Editing a nanobody against ketopantoate hydroxymethyltransferase

A leucine on a strand of the target, ketopantoate hydroxymethyltransferase from Bacillales, marked the site where two loops of a 124-residue nanobody converged. Nothing here rests on a binding measurement; all structures and outcomes were predicted.

Target sequence: MITSHYLNEMATFTRGKVQKVVLNGSYEITGFQIKEVSEEELIMQYMVPNGSVAEITLLELKDSADQVISTNVVNVPITADSLLLHTIKLLEG

Starting binder: QVQLQESGGGLVQAGDSLRLSCAASGRTDSIKLMGWFRQAPGKEREFVAGIFLRYGITHYADFVKGRFTISRDNVKNTVYLQMNSLKPEDTAVYYCAAGLGNILGYSEALYDYWGQGTQVTVSS

The predicted pose of the binder on its target:
Amino acid sequence: MITSHYLNEMATFTRGKVQKVVLNGSYEITGFQIKEVSEEELIMQYMVPNGSVAEITLLELKDSADQVISTNVVNVPITADSLLLHTIKLLEG
Amino acid sequence: QVQLQESGGGLVQAGDSLRLSCAASGRTDSIKLMGWFRQAPGKEREFVAGIFLRYGITHYADFVKGRFTISRDNVKNTVYLQMNSLKPEDTAVYYCAAGLGNILGYSEALYDYWGQGTQVTVSS
């Protein structure tokens, strides 16, 4: 079993890699109100501005080399500035 | 596969407090987030508050700031909405919602299961 300490280290490493959120393959968000690690979980908060997309259909987290860290397929209409709280839990697979 | 049951609604006067409860049953191990929405007559249902169950991380609608508090009891698979300083504008049916995903926000699309609702009426 991977220890909680090392799962936390992996989450911390992942936090350091996340540079941006990409909506629907094209709209980029680089500002995070929160980007922190708690236990084995990376916790992020960011604003999706009104007018960025009509709805989110694909939500990706990417690193500085444009490599995908995380993908969510969703259907979230954006009709006002929307503050999202987004978590990634590191698990031994 | 998940059932949600709200309770604790009722008639109160402006300035009063009320505590809503939502108990989850069924496949509760798959639930990652829970929240509260409300719907006043003739209006669209709107987000009130949400919580990630594992870490207790919360998110609130702007109109709620400072008056309502969401909390959880993971042993009972229950979330609570403590509503203080109630106003007539808070009159609505309050719905509990649960989601399986890892994103918490205002959109109903982020939630997979819904309760039947509990009426809250605030008289002036």

Numbering is sequential along each chain and follows no antibody scheme. That leucine was the target's L85. From the binder's CDR2 loop, F52 and I57 rested against it, while R54 and Y55 reached the target's acidic run of E39, E40 and E41. From the CDR3 loop, N102 and L104 formed backbone hydrogen bonds with target T87 and L85. Each candidate was made from the best design so far, the incumbent, and compared with it.

1. Y to T at position 55 likely left predicted complex formation about the same. The binder's tyrosine had lain against target E39 and E41 and hydrogen-bonded to the latter, whereas threonine only grazed E41. Those ring contacts apparently contributed little in this setting, and the starting design remained the incumbent.

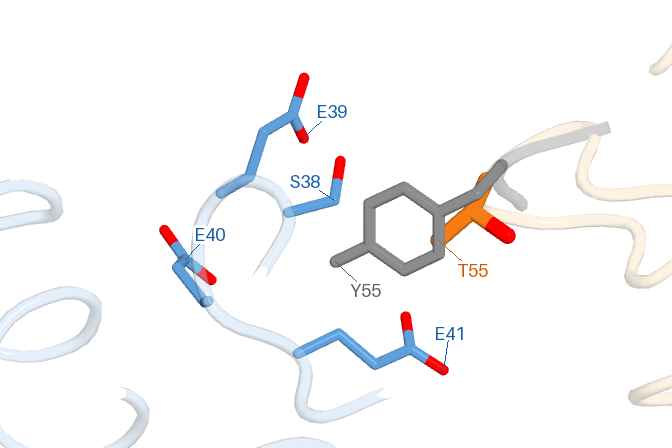
Y to T at position 55 beside target S38, E39, E40 and E41, with the old side chain gray, the new one orange and target residues blue. Throughout, dashed lines are the polar contacts of just the one model drawn; the text goes by what most predictions agree on, which may be fewer bonds.

2. H to T at position 59 with L to A at position 110 appeared highly detrimental to predicted binding. Binder H59 had touched target L83 and hydrogen-bonded to its backbone, and binder L110 had leaned on target V76. The candidate could not be placed reliably and was dropped. Shorter side chains may have given up both footholds, but the edits could not be judged separately.

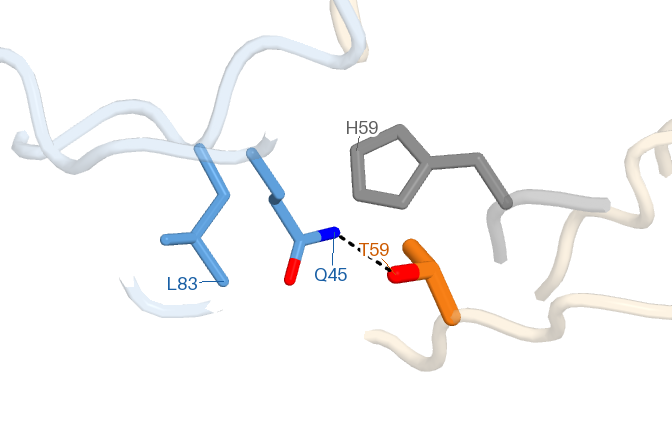
H to T at position 59, with target Q45 and L83.

3. Consider F to G at position 52 with I to S at position 57. Relative to the incumbent, predicted affinity fell sharply. Both original side chains had covered target L85, the phenylalanine also reaching T87 and the isoleucine I43. No dependable pose emerged, plausibly because glycine and serine offer so little nonpolar surface. Neither edit was kept.

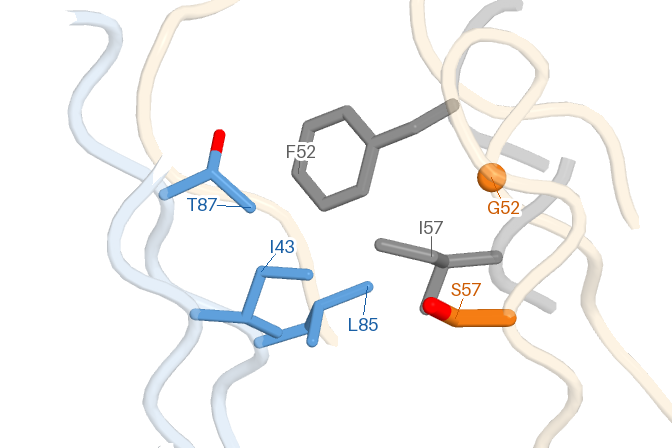
F to G at position 52 and I to S at position 57, with target I43, L85 and T87.

4. The model estimated that N to W at position 102 diminished binding. Asparagine had hydrogen-bonded to target N72 and the backbone of T87. Tryptophan lay against target N72 and H86 without those bonds, and binder I57 moved from target I43 and L85 to I34. Added bulk seemed a poor exchange for pairing with the strand, so the incumbent stood.

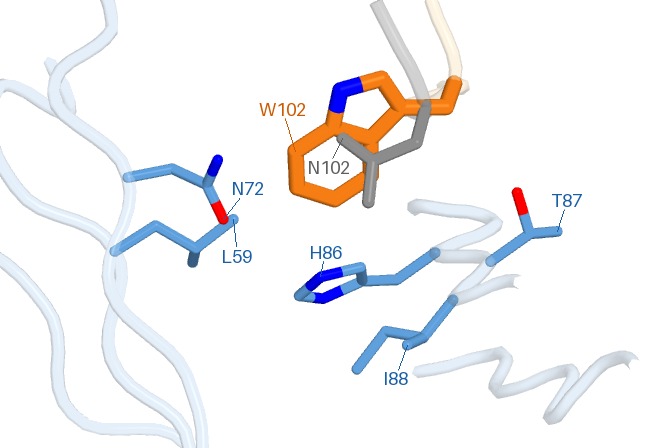
N to W at position 102, with target L59, N72, H86, T87 and I88.

5. For Y to N at position 106, the predicted change in binding was negligible. In this pose the CDR3 tyrosine only brushed target D81, and asparagine only brushed S82, so there was presumably little to lose. Binder H59 also lost its hydrogen bond to target L83, at no evident cost. The tyrosine stayed.

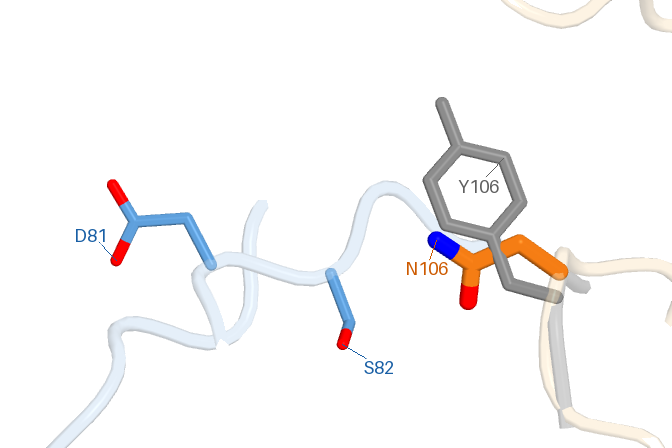
Y to N at position 106, with target D81 and S82.

6. In the modelled complex, R to T at position 54 with L to D at position 110 was an affinity-reducing change. It removed an arginine that had formed a salt bridge with target E40 and put a negative charge where leucine had met target V76. Either could have hurt, but the pose was too uncertain to say, and both edits were discarded.

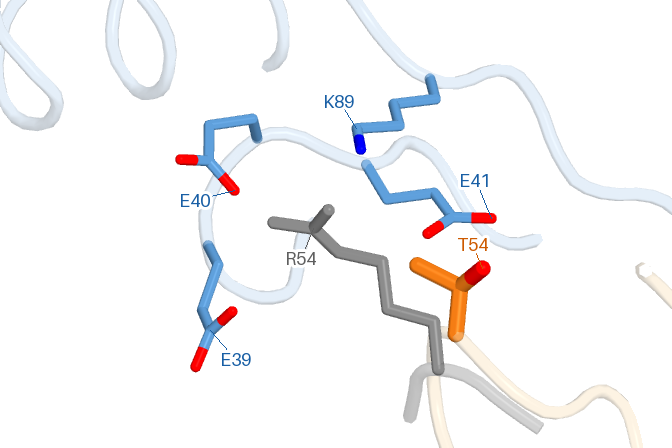
R to T at position 54, laid onto the earlier design's pose, with target E39, E40, E41 and K89.

7. Y to S at position 55, I to V at position 57 and L to W at position 104 together likely disfavored complex formation in the model. The CDR2 edits shrank side chains facing the target's acidic run and I43, while the CDR3 edit enlarged one beside target L85. Without a trustworthy pose, lost packing could not be distinguished from crowding. The incumbent held.

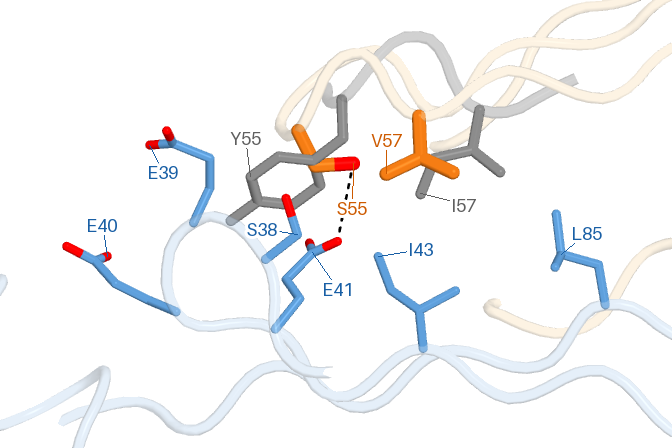
Y to S at position 55 and I to V at position 57, with target S38 through E41, I43 and L85.

8. K to R at position 32, F to Y at position 52 and A to P at position 109 appeared highly beneficial to predicted binding. Tyrosine kept the ring's contacts with target L85 and T87 and added a hydrogen bond to E41, as its hydroxyl allows. Proline settled against target P77, which alanine had only skimmed, and the CDR1 arginine just reached target E41. Elsewhere, binder Y55 gained a hydrogen bond to the backbone of target S38, though some other contacts lapsed. No edit could take sole credit, and all three entered the new incumbent.

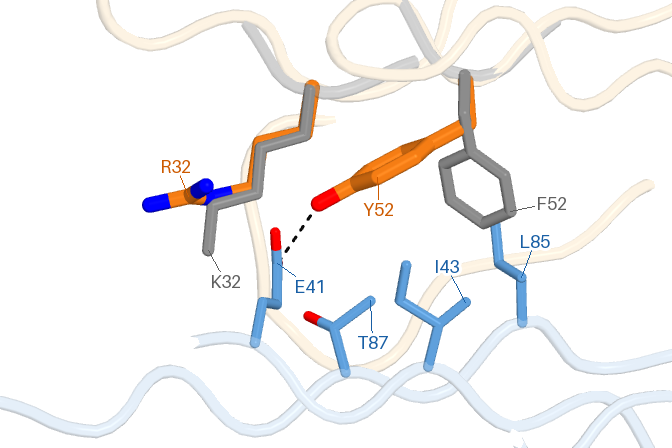
F to Y at position 52 and K to R at position 32, the old binder laid onto the new pose, with target E41, I43, L85 and T87.

9. Consider L to K at position 110. Relative to the incumbent, predicted affinity rose. Leucine had touched target V76 and L84; lysine instead lay along P77 and hydrogen-bonded to the backbone of N75. A long chain with a polar tip may suit this target loop. Binder L33 and Y52 also gained packing on target L85 and I43, respectively, and the edit was carried forward.

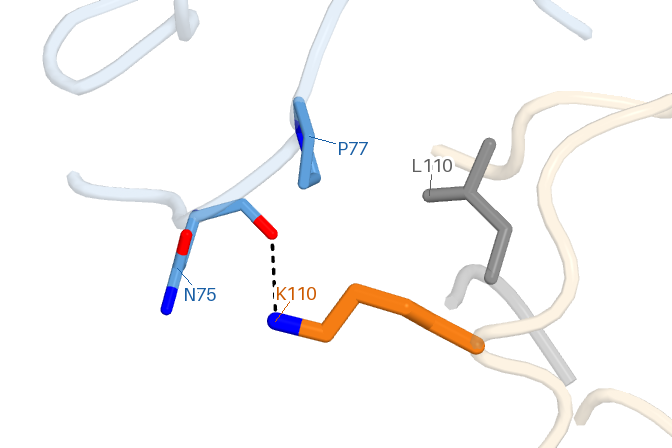
L to K at position 110, the old binder laid onto the new pose, with target N75 and P77.

10. The model estimated that L to F at position 104 with Y to V at position 106 greatly diminished binding. By now, unlike in the starting design, binder Y106 hydrogen-bonded to target Q45 and nestled against Q45, L83 and L85. Both new residues kept their backbone bonds to the target strand, but valine lost the ring's contacts. That suggested position 106 as the cause without isolating it. The candidate was set aside.

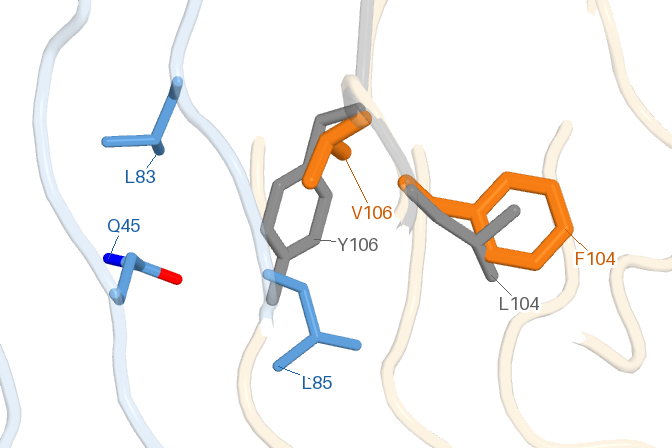
L to F at position 104 and Y to V at position 106, with target Q45, L83 and L85.

11. For L to T at position 104, the predicted change in binding was a large decrease. Leucine's only steady contact had been a backbone hydrogen bond with target L85, which threonine could in principle also make, yet no reliable pose was found. The contacts did not explain this loss. Leucine was retained.

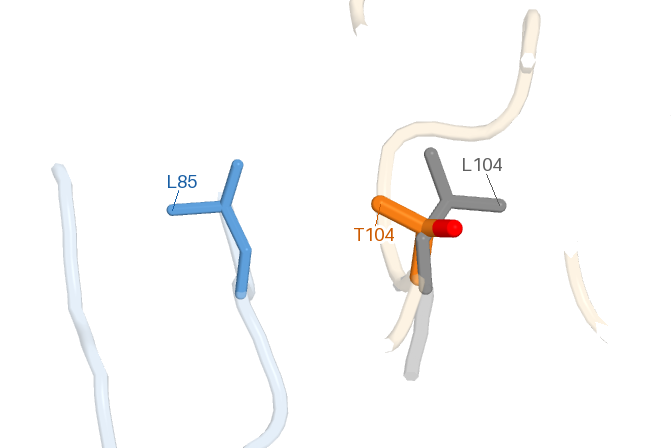
L to T at position 104, with target L85.

12. In the modelled complex, Y to P at position 52 was a strongly affinity-reducing change. Proline still touched target L85 but lost I43, T87 and the hydrogen bond to E41. The pose shifted, and binder R32 and R54 lost their bonds to target T87 and E40, respectively. The missing ring or proline's constrained backbone may have unsettled the loop. The incumbent stood.

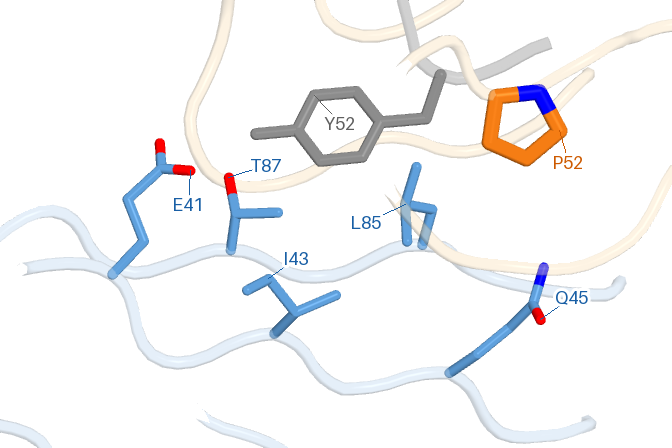
Y to P at position 52, with target E41, I43, Q45, L85 and T87.

13. Y to R at position 52, N to S at position 102 and K to L at position 110 likely disfavored complex formation, by a wide predicted margin. The candidate, which had no convincing pose, gave up the ring over target I43 and L85, shortened a residue bonded to target T87, and undid the earlier lysine edit. Blame could not be apportioned, and it was dropped.

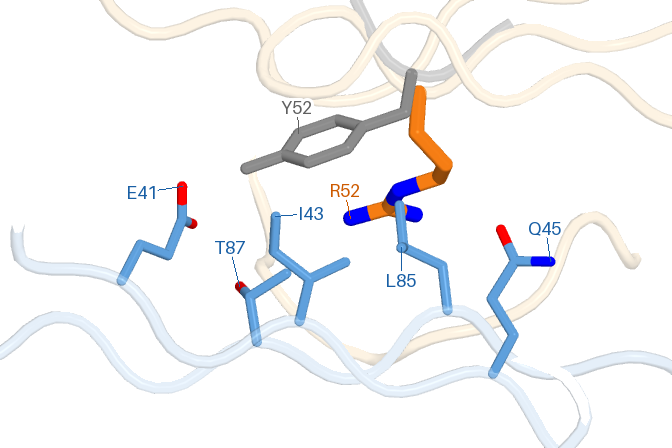
Y to R at position 52, laid onto the earlier design's pose, with target E41, I43, Q45, L85 and T87.

14. Y to R at position 52, N to S at position 102 and Y to L at position 106 appeared severely detrimental to predicted binding. Both binder tyrosines had lain against target L85, and their hydrogen bonds had gone to target E41 and Q45. Losing them was a plausible cause, though the pose was again unresolved and no edit was isolated. The incumbent remained.

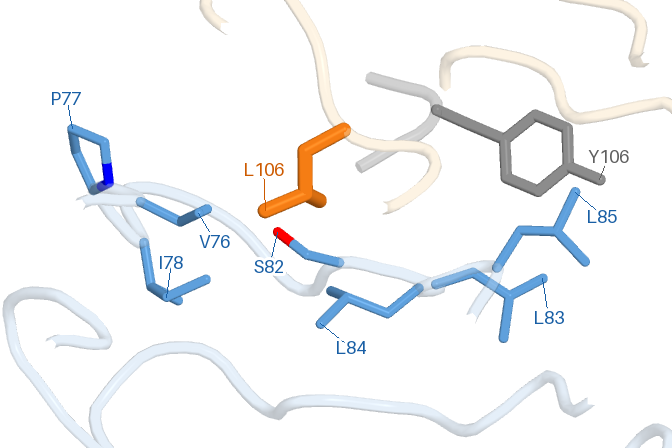
Y to L at position 106, with target V76 through I78 and S82 through L85.

15. Consider R to E at position 54. Relative to the incumbent, predicted affinity was lowered. Arginine had formed salt bridges with target E39, E40 and E41, despite the nearby positive charge of target K89. Glutamate instead put a negative charge close to E39 and E41, presumably turning attraction into repulsion. Arginine stayed.

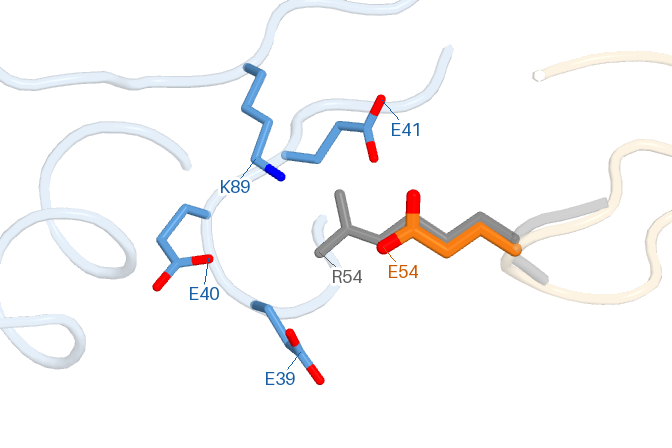
R to E at position 54, with target E39, E40, E41 and K89.

16. The model estimated that Y to W at position 106 greatly diminished binding. Tryptophan preserved the hydrogen bonds to target Q45 and L83 and still touched L83 and L85. However, it no longer packed against Q45, and binder L33 and Y52 parted from target L85 and I43, respectively. The larger ring may have disturbed its neighbors, though that only partly explained so large a loss. The edit was rejected.

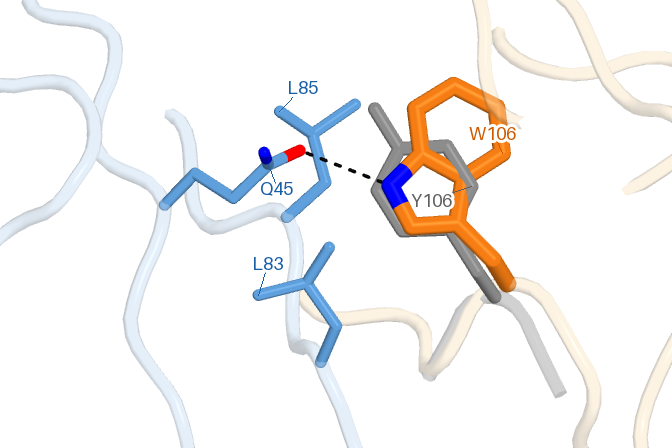
Y to W at position 106, with target Q45, L83 and L85.

17. For N to S at position 102 with S to N at position 107, the predicted change in binding was an increase. Binder S102 kept the backbone pairing with target T87 but lost asparagine's additional bond. At position 107, where serine had made only glancing contact, asparagine hydrogen-bonded to the backbones of target D81 and L83 and rested on S82. Neighboring binder E108 newly engaged target P77, I78 and T79. The gains clustered around position 107, but the edits came together, and both were kept.

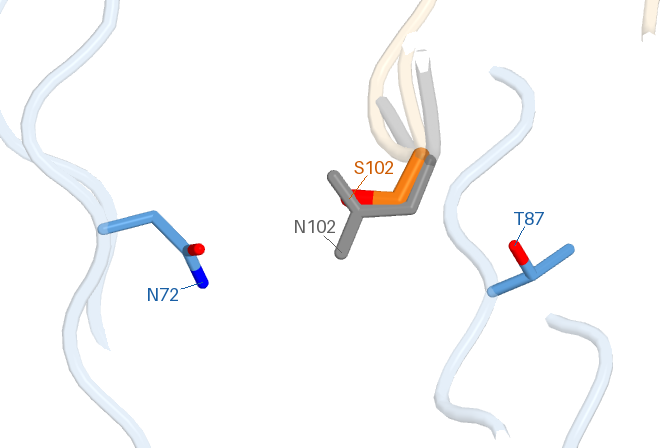
N to S at position 102, with target N72 and T87.

This last candidate was the best overall and was predicted to bind far better than the start. It carried R32, Y52, S102, N107, P109 and K110.

Final binder: QVQLQESGGGLVQAGDSLRLSCAASGRTDSIRLMGWFRQAPGKEREFVAGIYLRYGITHYADFVKGRFTISRDNVKNTVYLQMNSLKPEDTAVYYCAAGLGSILGYNEPKYDYWGQGTQVTVSS

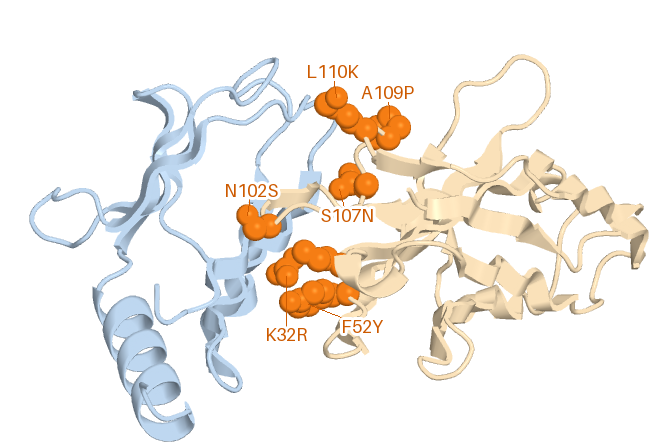
The whole final complex, with the target pale blue, the binder pale orange and side chains that differ from the start as orange spheres.

Against this target, the predictions favored a CDR3 whose backbone at positions 102, 104 and 106 paired with target T87, L85 and L83. They favored tyrosines at binder positions 52 and 106, each covering target L85 while hydrogen-bonding to E41 or Q45, along with leucine at 104 and a small polar residue at 102. Around that core, they preferred binder R54 facing the target's glutamates and binder K110 beside target N75 and P77. Binder R32, P109 and N107 were supported only in combination with other edits.

The predictions argued against a negative charge at binder position 54, proline at 52, tryptophan at 102, threonine at 104 and, once Y106 was engaged, even a larger aromatic ring in its place. Every candidate that removed the ring at position 52 was predicted to bind far worse.